# Mutational analysis of a minibinder against a DUF937 domain-containing protein

The target is a DUF937 domain-containing protein from Bacteroidota.

Target sequence: MFDEILNIVKSHLGGNPEVADALPQDQAGAVHDEIATHIQDGIKNQAAEEGGIGGLLSSLKDSLTSGSPVTGAIEGGLAATLASKFGLSPAITGAIAGALPGILQKFTNKVNDPDDESITPQSLESSLADKFKTDNK

Starting binder sequence: SSYANLSAFEMLFIPLLILIVINILYYRARMKGDKEKMERLRELRRENNKAYDEGDPKRMAEIVDDLEALQ

Here is the predicted structure of the unmutated complex.
């Protein structure tokens, strides 16, 4: 999961001149890693809040009625982290935040593609916490 | 019930998580040989794709309810 998110982040932002031209070459890899980490952590945090698939489903229903605190944390927390860790300007962090929907769209398309072997149900389950597994005895 | 005003990011993030659940449940149904659940989950995948394309949180909530019943 992380590697596929990272590859999409790299290609999507690399194709965006506002971001690609503004990122220092020596920071771009670390910035891409940070973005991918925030997306993956957001998915994991949504899954972990109530435990298991039932917990994730309850969390999704709450997000649909009240807004998701996890998605707000991803968007706002990422901008703050990029500013503090990498010294990126509000213009660059804003451009990166504005690119997040496109990154998610590309990832969703890969998960939805039955012919794409880079994202499997097993890799999704193993990337999310053990809470998705039934009790192992 | 009322539905939140969702950002563009939320309108993509929520159906992504729904799709992940569908894929995991489909995998589990396949390992058990439960073809009825497999067919139902393929239907829900199509419904989730439609809800994603149309930005329809009511449909997303209905899909979540149906998945809760299947788990």
């Amino acid at each position: 999961m992380f590697d596929e998110i990272l590859n999409i982040v790299k290609s999507h932002l690399g194709g965006n001149p506002e971001v690609a031209d503004a990122l220092p070459q020596d920071q771009a890899g670390a910035v891409h890693d940070e973005i991918a980490t925030h997306i993956q952590d957001g998915i994991k945090n949504q899954a972990a809040e109530e435990g298991g698939i039932g917990g994730l489903l309850s969390s999704l229903k709450d997000s649909l009625t009240s807004g998701s605190p996890v998605t707000g944390a991803i968007e706002g927390g990422l901008a703050a982290t990029l500013a503090s860790k990498f010294g990126l300007s509000p213009a660059i962090t804003g451009a990166i935040a504005g690119a997040l929907p496109g990154i998610l769209q590309k990832f969703t398309n890969k998960v939805n593609d039955p012919d794409d072997e880079s994202i499997t149900p097993q890799s999704l389950e193993s990337s999310l916490a053990d809470k998705f597994k039934t009790d192992n005895k | 019930s009322s539905y939140a005003n969702l950002s563009a990011f939320e309108m993509l993030f929520i159906p992504l998580l729904i799709l992940i659940v569908i894929n995991i449940l489909y995998y589990r149904a396949r390992m058990k040989g439960d073809k009825e659940k497999m067919e139902r989950l393929r239907e829900l995948r199509r419904e989730n794709n439609k809800a994603y394309d149309e930005g329809d949180p009511k449909r997303m909530a209905e899909i979540v309810d149906d998945l809760e019943a299947l788990q």

All structures and binding effects described here are computational predictions, with no experimental measurements behind them.

## Tyr27→His

Binder Tyr27, in helix 1, rests against target Pro121 and Gln122 and hydrogen-bonds to the latter. With histidine in its place, predicted binding is essentially unchanged, and the starting design remains the current lead. His27 keeps both the packing and the hydrogen bond, suggesting that a smaller polar ring can do the same job.

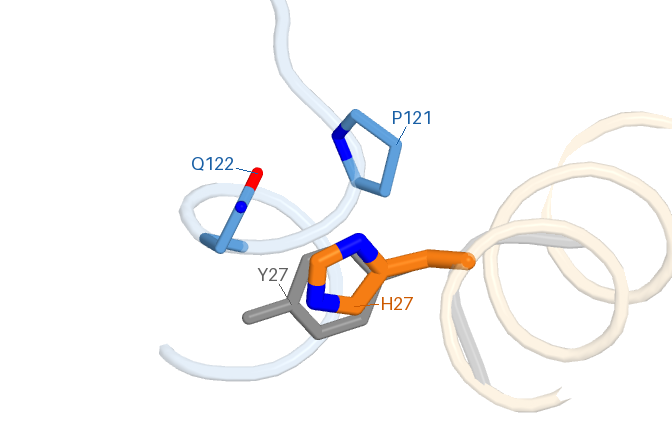
Tyr27→His beside target Pro121 and Gln122, with the old side chain in gray, the new one in orange and target residues in blue. Dashes in these pictures mark polar contacts in a single prediction; some don't hold up in repeat predictions, and the text doesn't count them.

## Pro15→His

Binder Pro15 lies within helix 1 and has no consistent contact with the target. The histidine variant outperforms in silico and becomes the current lead. His15 only grazes target Thr108, but binder Phe9 now reaches target Pro101 and binder Leu12 reaches target Gln105. Proline lacks a backbone NH for helical hydrogen bonding, so its removal may let the helix seat better.

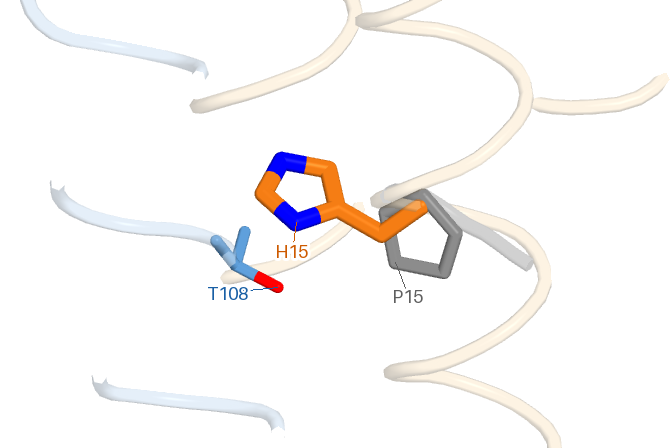
Pro15→His near target Thr108.

## Ile14→Met, Asn23→Ser and Arg28→Asn

In helix 1, binder Ile14 contacts target Ser63 and Leu64, and Asn23 hydrogen-bonds to the backbone of target Val111. Binder Arg28 forms a salt bridge with target Glu125 and bonds to the Phe132 backbone. Predicted binding is reduced, and the mutations are dropped. Met14 adds target Leu60, but Ser23 loses the hydrogen bond and Asn28 disengages. The lost polar contacts could be responsible, although no mutation is isolated here.

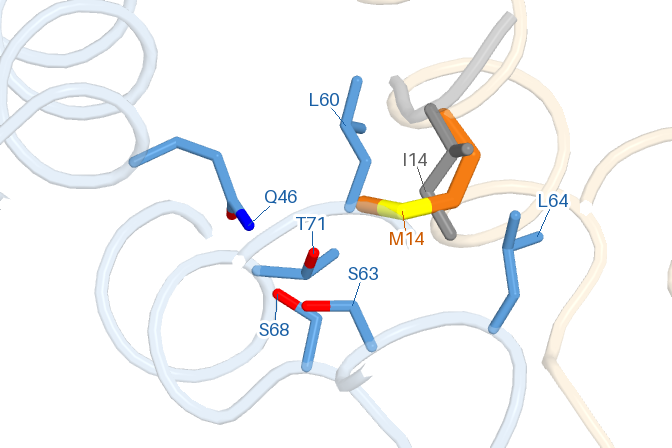
Ile14→Met among target Leu60, Ser63 and Leu64.

## Leu16→Ala

Binder Leu16, in helix 1, lies against target Ile43, Leu104, Phe107, Thr108 and Val111. Shortening it leaves predicted binding about level, so leucine stays. Ala16 retains only Thr108, while binder Ile20 picks up target Phe107 and Val111. This neighbor may compensate for the lost hydrophobic packing.

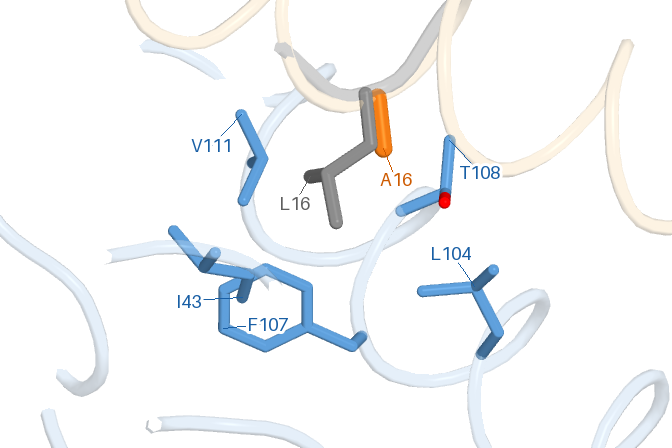
Leu16→Ala facing target Ile43, Leu104, Phe107, Thr108 and Val111.

## Tyr3→Trp, Asn23→Tyr and Glu68→Met

Binder Tyr3, in the N-terminal loop, brushes target Leu64 and Thr65. Binder Asn23 bonds to the target Val111 backbone, and Glu68, in helix 3, touches target Leu57. This variant underperforms in silico and is set aside. Trp3 meets target Thr65, Tyr23 meets Thr120, Pro121 and Leu124, and Met68 extends to Ser58 and Lys61. The added packing may not repay the backbone hydrogen bonds lost at binder positions 4, 10 and 23.

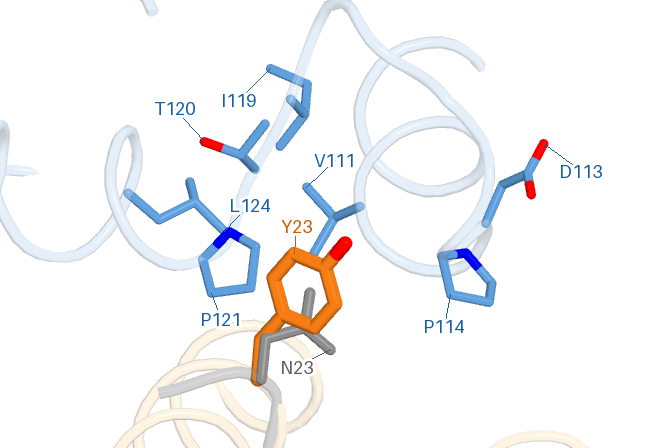
Asn23→Tyr near target Val111, Thr120, Pro121 and Leu124.

## Leu6→Phe, Tyr27→Thr and Gln71→Thr

Binder Leu6, in the N-terminal loop, contacts target Leu64, and Tyr27 engages target Pro121 and Gln122. The binder's C-terminal Gln71 touches target Ile53 and bonds to the Gly54 backbone. Together the mutations reduce predicted binding, and none is kept. Phe6 gains target Ser63 and Gly67, but both threonines lose their predecessors' hydrogen bonds, and binder Ala4 loses its backbone bonds to target Leu64 and Thr65. Any of these losses could contribute.

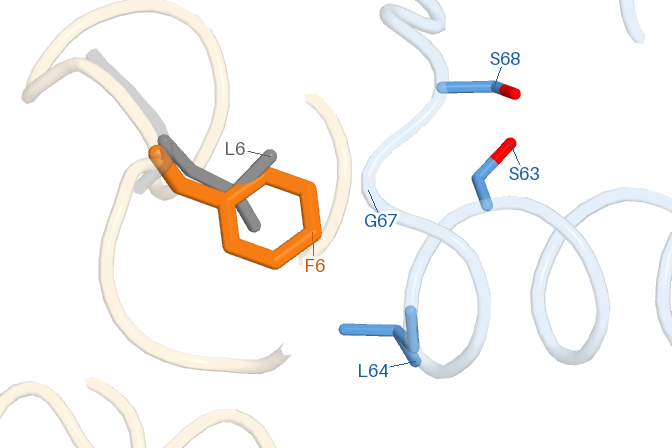
Leu6→Phe beside target Ser63, Leu64, Gly67 and Ser68.

## Arg28→Thr

Here binder Arg28, which pairs with target Glu125 and the Phe132 backbone, is mutated alone. The variant performs comparably in silico, and the current lead stands. Thr28 makes no lasting target contact, so the salt bridge appears dispensable, perhaps because water competes for such charged groups.

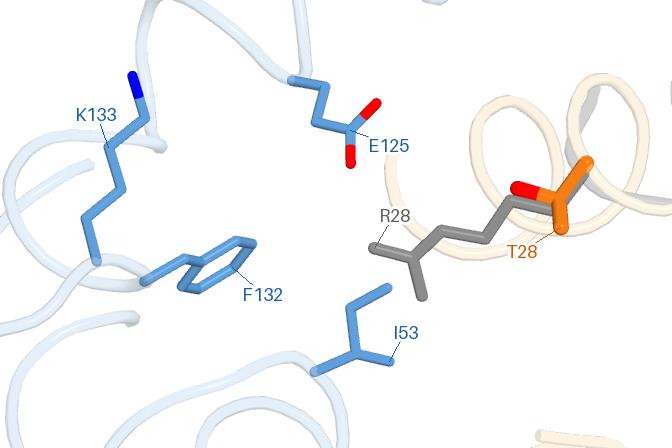
Arg28→Thr near target Glu125 and Phe132.

## Ser2→Pro, Ile20→Val and Glu68→Lys

Binder Ser2, in the N-terminal loop, skims target Thr65. Binder Ile20, in helix 1, contacts target Leu124, and Glu68 contacts target Leu57. Predicted binding is improved, and all three mutations enter the current lead. Pro2 and Val20 keep the earlier contacts, while Lys68 retains Leu57 and adds a hydrogen bond to target Ser58. That bond is a plausible contributor, but the gain cannot be assigned to one mutation.

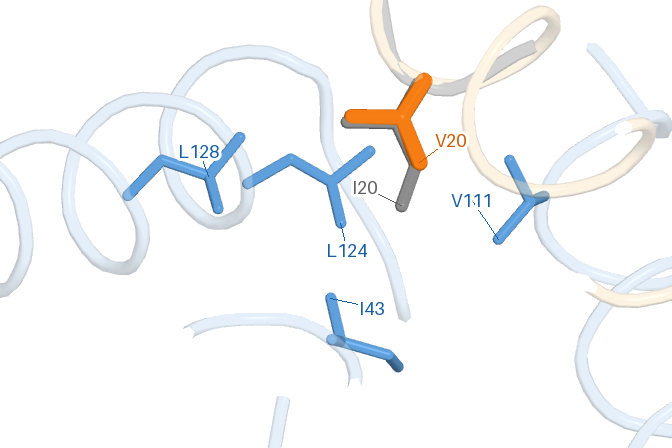
Ile20→Val among target Ile43, Val111, Leu124 and Leu128.

## Val21→Ala, Leu25→Pro and Arg28→Lys

Along helix 1, binder Val21 sits against target Ile53, Leu56 and Leu57, Leu25 lightly touches Ile53, and Arg28 pairs with Glu125. The variant underperforms by a wide margin in silico and is discarded. Lys28 preserves the salt bridge, but Ala21 reaches only Leu57 and Pro25 loses contact. Thinner hydrophobic packing and a proline within the helix are both likely costs, though they are not separated.

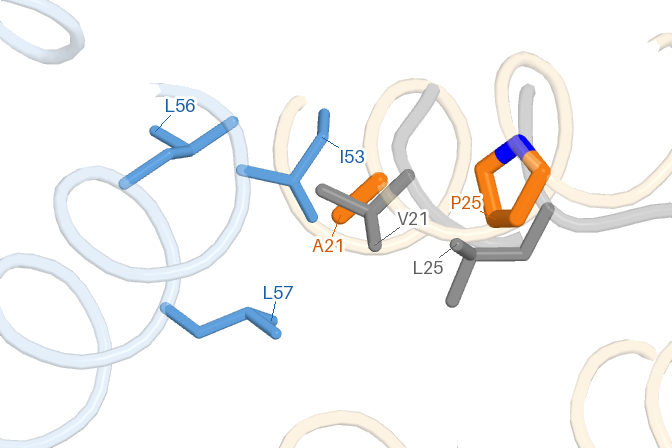
Val21→Ala and Leu25→Pro opposite target Ile53, Leu56 and Leu57.

## Ala4→Tyr

Binder Ala4, in the N-terminal loop, makes a backbone-to-backbone hydrogen bond with target Leu64 and touches Ser66. Tyrosine reduces predicted binding, so alanine is retained. Tyr4 has no stable target contact, and binder Glu10 loses its bond to the target Ser68 backbone. A large side chain probably prevents the close approach that backbone pairing requires.

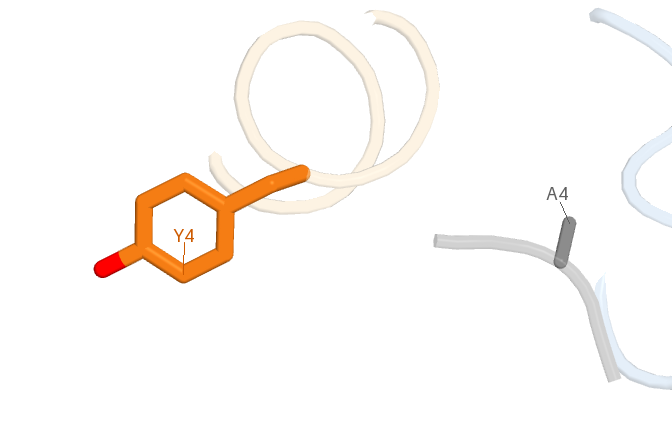
Ala4→Tyr, with the old binder laid onto the new pose and no target residue close enough to be drawn.

## Asp65→Glu

Binder Asp65, in helix 3, lies against target Lys61 and forms a salt bridge with it. Glutamate makes no appreciable difference to predicted binding and is not adopted. Glu65 keeps both interactions, presumably because the flexible lysine accommodates either acid.

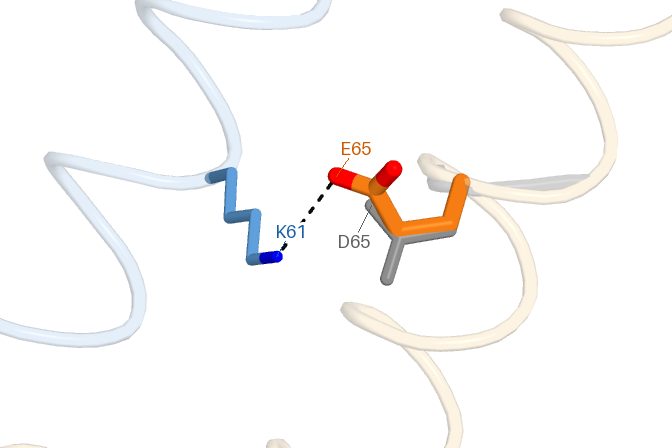
Asp65→Glu beside target Lys61.

## Val64→Tyr

Binder Val64, also in helix 3, contacts target Leu57. Predicted binding is sharply reduced with tyrosine, and the current lead keeps valine. Tyr64 spreads over target Leu57, Ser58 and Lys61, but binder Lys68 loses Leu57 and its bond to Ser58, while binder Asp65 no longer lies against Lys61. The ring seems to crowd its neighbors off the target.

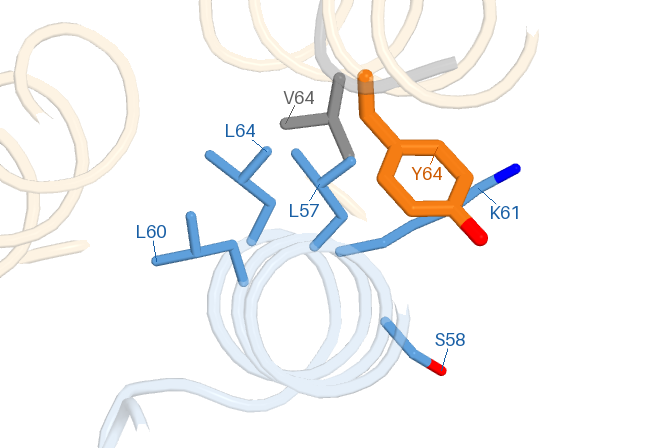
Val64→Tyr against target Leu57, Ser58 and Lys61.

## Ala4→Leu

Leucine now replaces binder Ala4, which pairs with the target Leu64 backbone and touches Ser66. The variant underperforms in silico and is not carried forward. Like tyrosine, Leu4 leaves the target, and binder Glu10 again loses its bond to target Ser68. The shared pattern points to size, rather than aromatic character, as the problem.

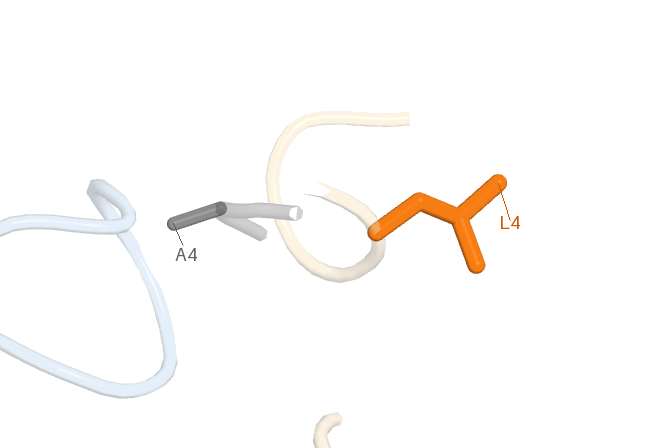
Ala4→Leu, with the old binder superposed on the new pose and no target residue near enough to be shown.

## Ile18→Thr

Binder Ile18, in helix 1, makes only glancing contact with target Leu60. Predicted binding holds roughly steady with threonine, leaving the current lead in place. Thr18 makes the same light contact, so this position probably lies too far toward the interface edge to need a hydrophobic residue.

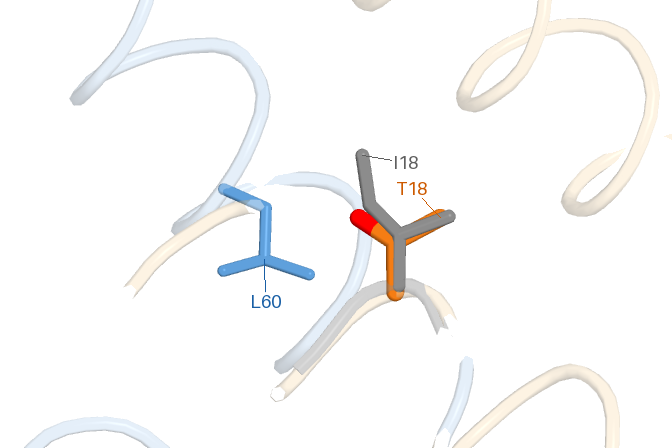
Ile18→Thr near target Leu60.

## Arg28→Pro

Binder Arg28 forms a salt bridge with target Glu125 in the current lead. Proline lowers predicted binding and is rejected. Pro28 makes no persistent target contact, but neither did the tolerated threonine. Strain on the backbone of helix 1 is therefore a likelier cause than the missing salt bridge.

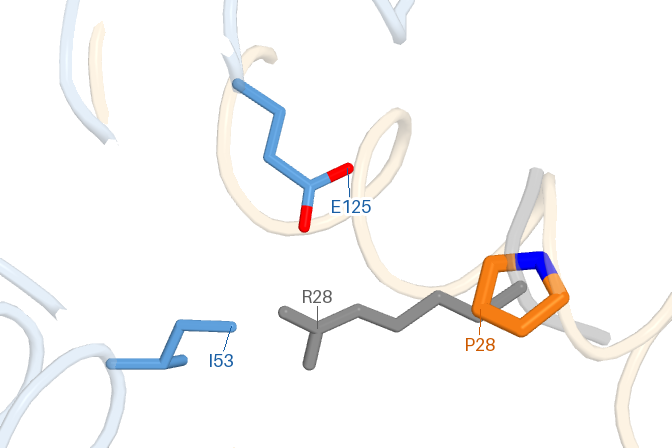
Arg28→Pro near target Ile53 and Glu125.

## Leu6→Asn, Leu19→Lys and Ile24→Leu

Binder Leu6 contacts target Leu64, while in helix 1 Leu19 contacts target Asn112 and Ile24 contacts target Ile53 and Glu125. This combination underperforms in silico, and the current lead is retained. Asn6 bonds to the target Ser63 backbone, Lys19 bonds to Asn112 and the backbones of Thr108 and Val111, and Leu24 trades Ile53 for Phe132. The new bonds may not offset the lost nonpolar contacts and the broken bond between binder Glu10 and target Ser68.

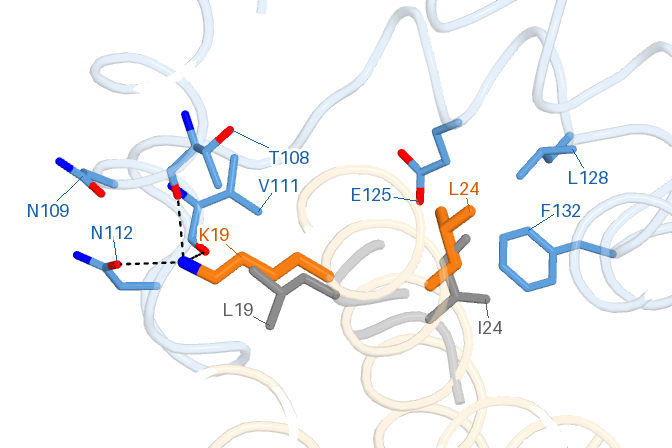
Ile24→Leu and Leu19→Lys near target Thr108, Val111, Asn112, Glu125 and Phe132.

## Asn23→Thr

Binder Asn23, which hydrogen-bonds to the target Val111 backbone, is mutated alone. Predicted binding is reduced, and asparagine stays. Thr23 touches target Pro121 and Leu124 but lacks the hydrogen bond, and binder Arg45 loses its bond to the target Asn112 side chain. Serine and tyrosine also lost the Val111 bond in their combined variants, suggesting that the asparagine amide has the reach and geometry this site needs.

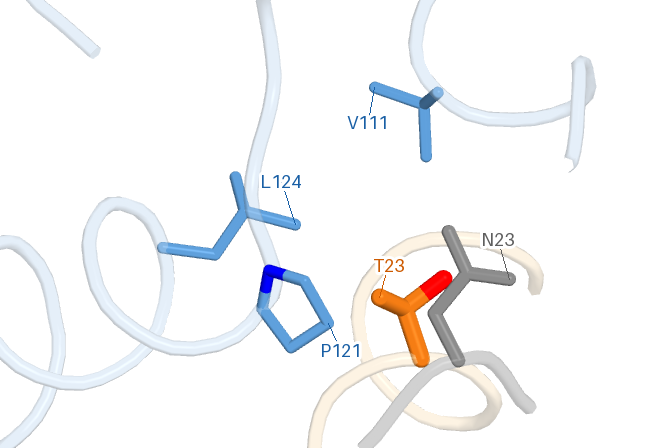
Asn23→Thr beside target Val111, Pro121 and Leu124.

## Tyr27→Phe

This mutation removes the hydroxyl from binder Tyr27, which contacts target Pro121 and hydrogen-bonds to Gln122. The variant is on par with the current lead in silico and is not adopted. Phe27 rests against both residues without the hydrogen bond. Together with the histidine result, this suggests that ring packing is sufficient here.

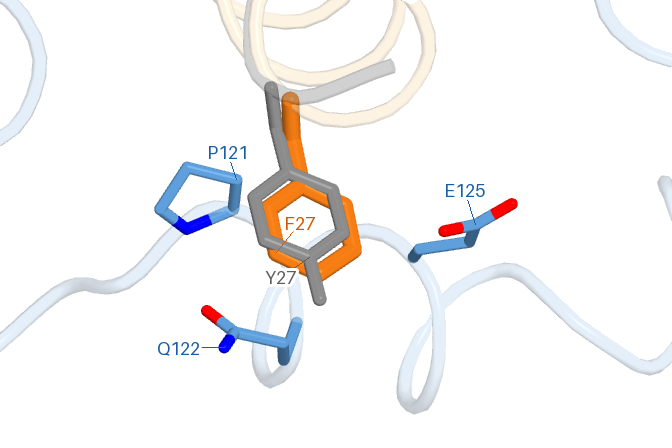
Tyr27→Phe beside target Pro121, Gln122 and Glu125.

## Final design and interface preferences

The best design carries Ser2→Pro, Pro15→His, Ile20→Val and Glu68→Lys. It far outperforms the starting design in silico, and its interface is predicted with confidence.

Final binder sequence: SPYANLSAFEMLFIHLLILVVINILYYRARMKGDKEKMERLRELRRENNKAYDEGDPKRMAEIVDDLKALQ

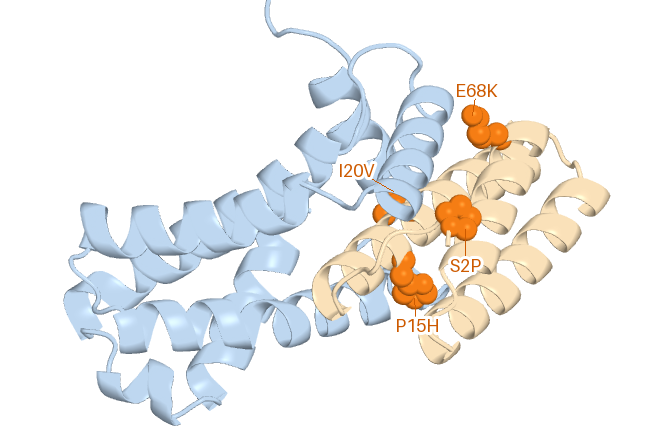
The final complex, with the target in pale blue, the binder in pale orange and side chains that differ from the start as orange spheres.

The predictions favor a binder that lays a hydrophobic helix across the target's helices. Binder Phe9, Leu12, Phe13 and Leu17 cover a surface that includes target Ile43, Leu60, Ile74, Leu100 and Leu104, although none of them is mutated here. Binder Val20 meets target Leu124, and Val21 meets Ile53, Leu56 and Leu57. In helix 3, compact Val64 suits target Leu57 and leaves room for binder Lys68 to reach target Ser58.

The favored polar contacts are mainly with the target backbone. Binder position 4 needs a small residue to pair with target Leu64, and position 23 prefers asparagine for target Val111. The bond from binder Glu10 to target Ser68 is absent in several underperforming variants and appears worth preserving. The models tolerate other rings at binder position 27, either acid at 65, alanine at 16, and threonine at 18 or 28.

The predictions argue against proline within helix 1, bulky residues at binder positions 4 and 64, and added packing that comes at the expense of hydrogen bonds to the target backbone.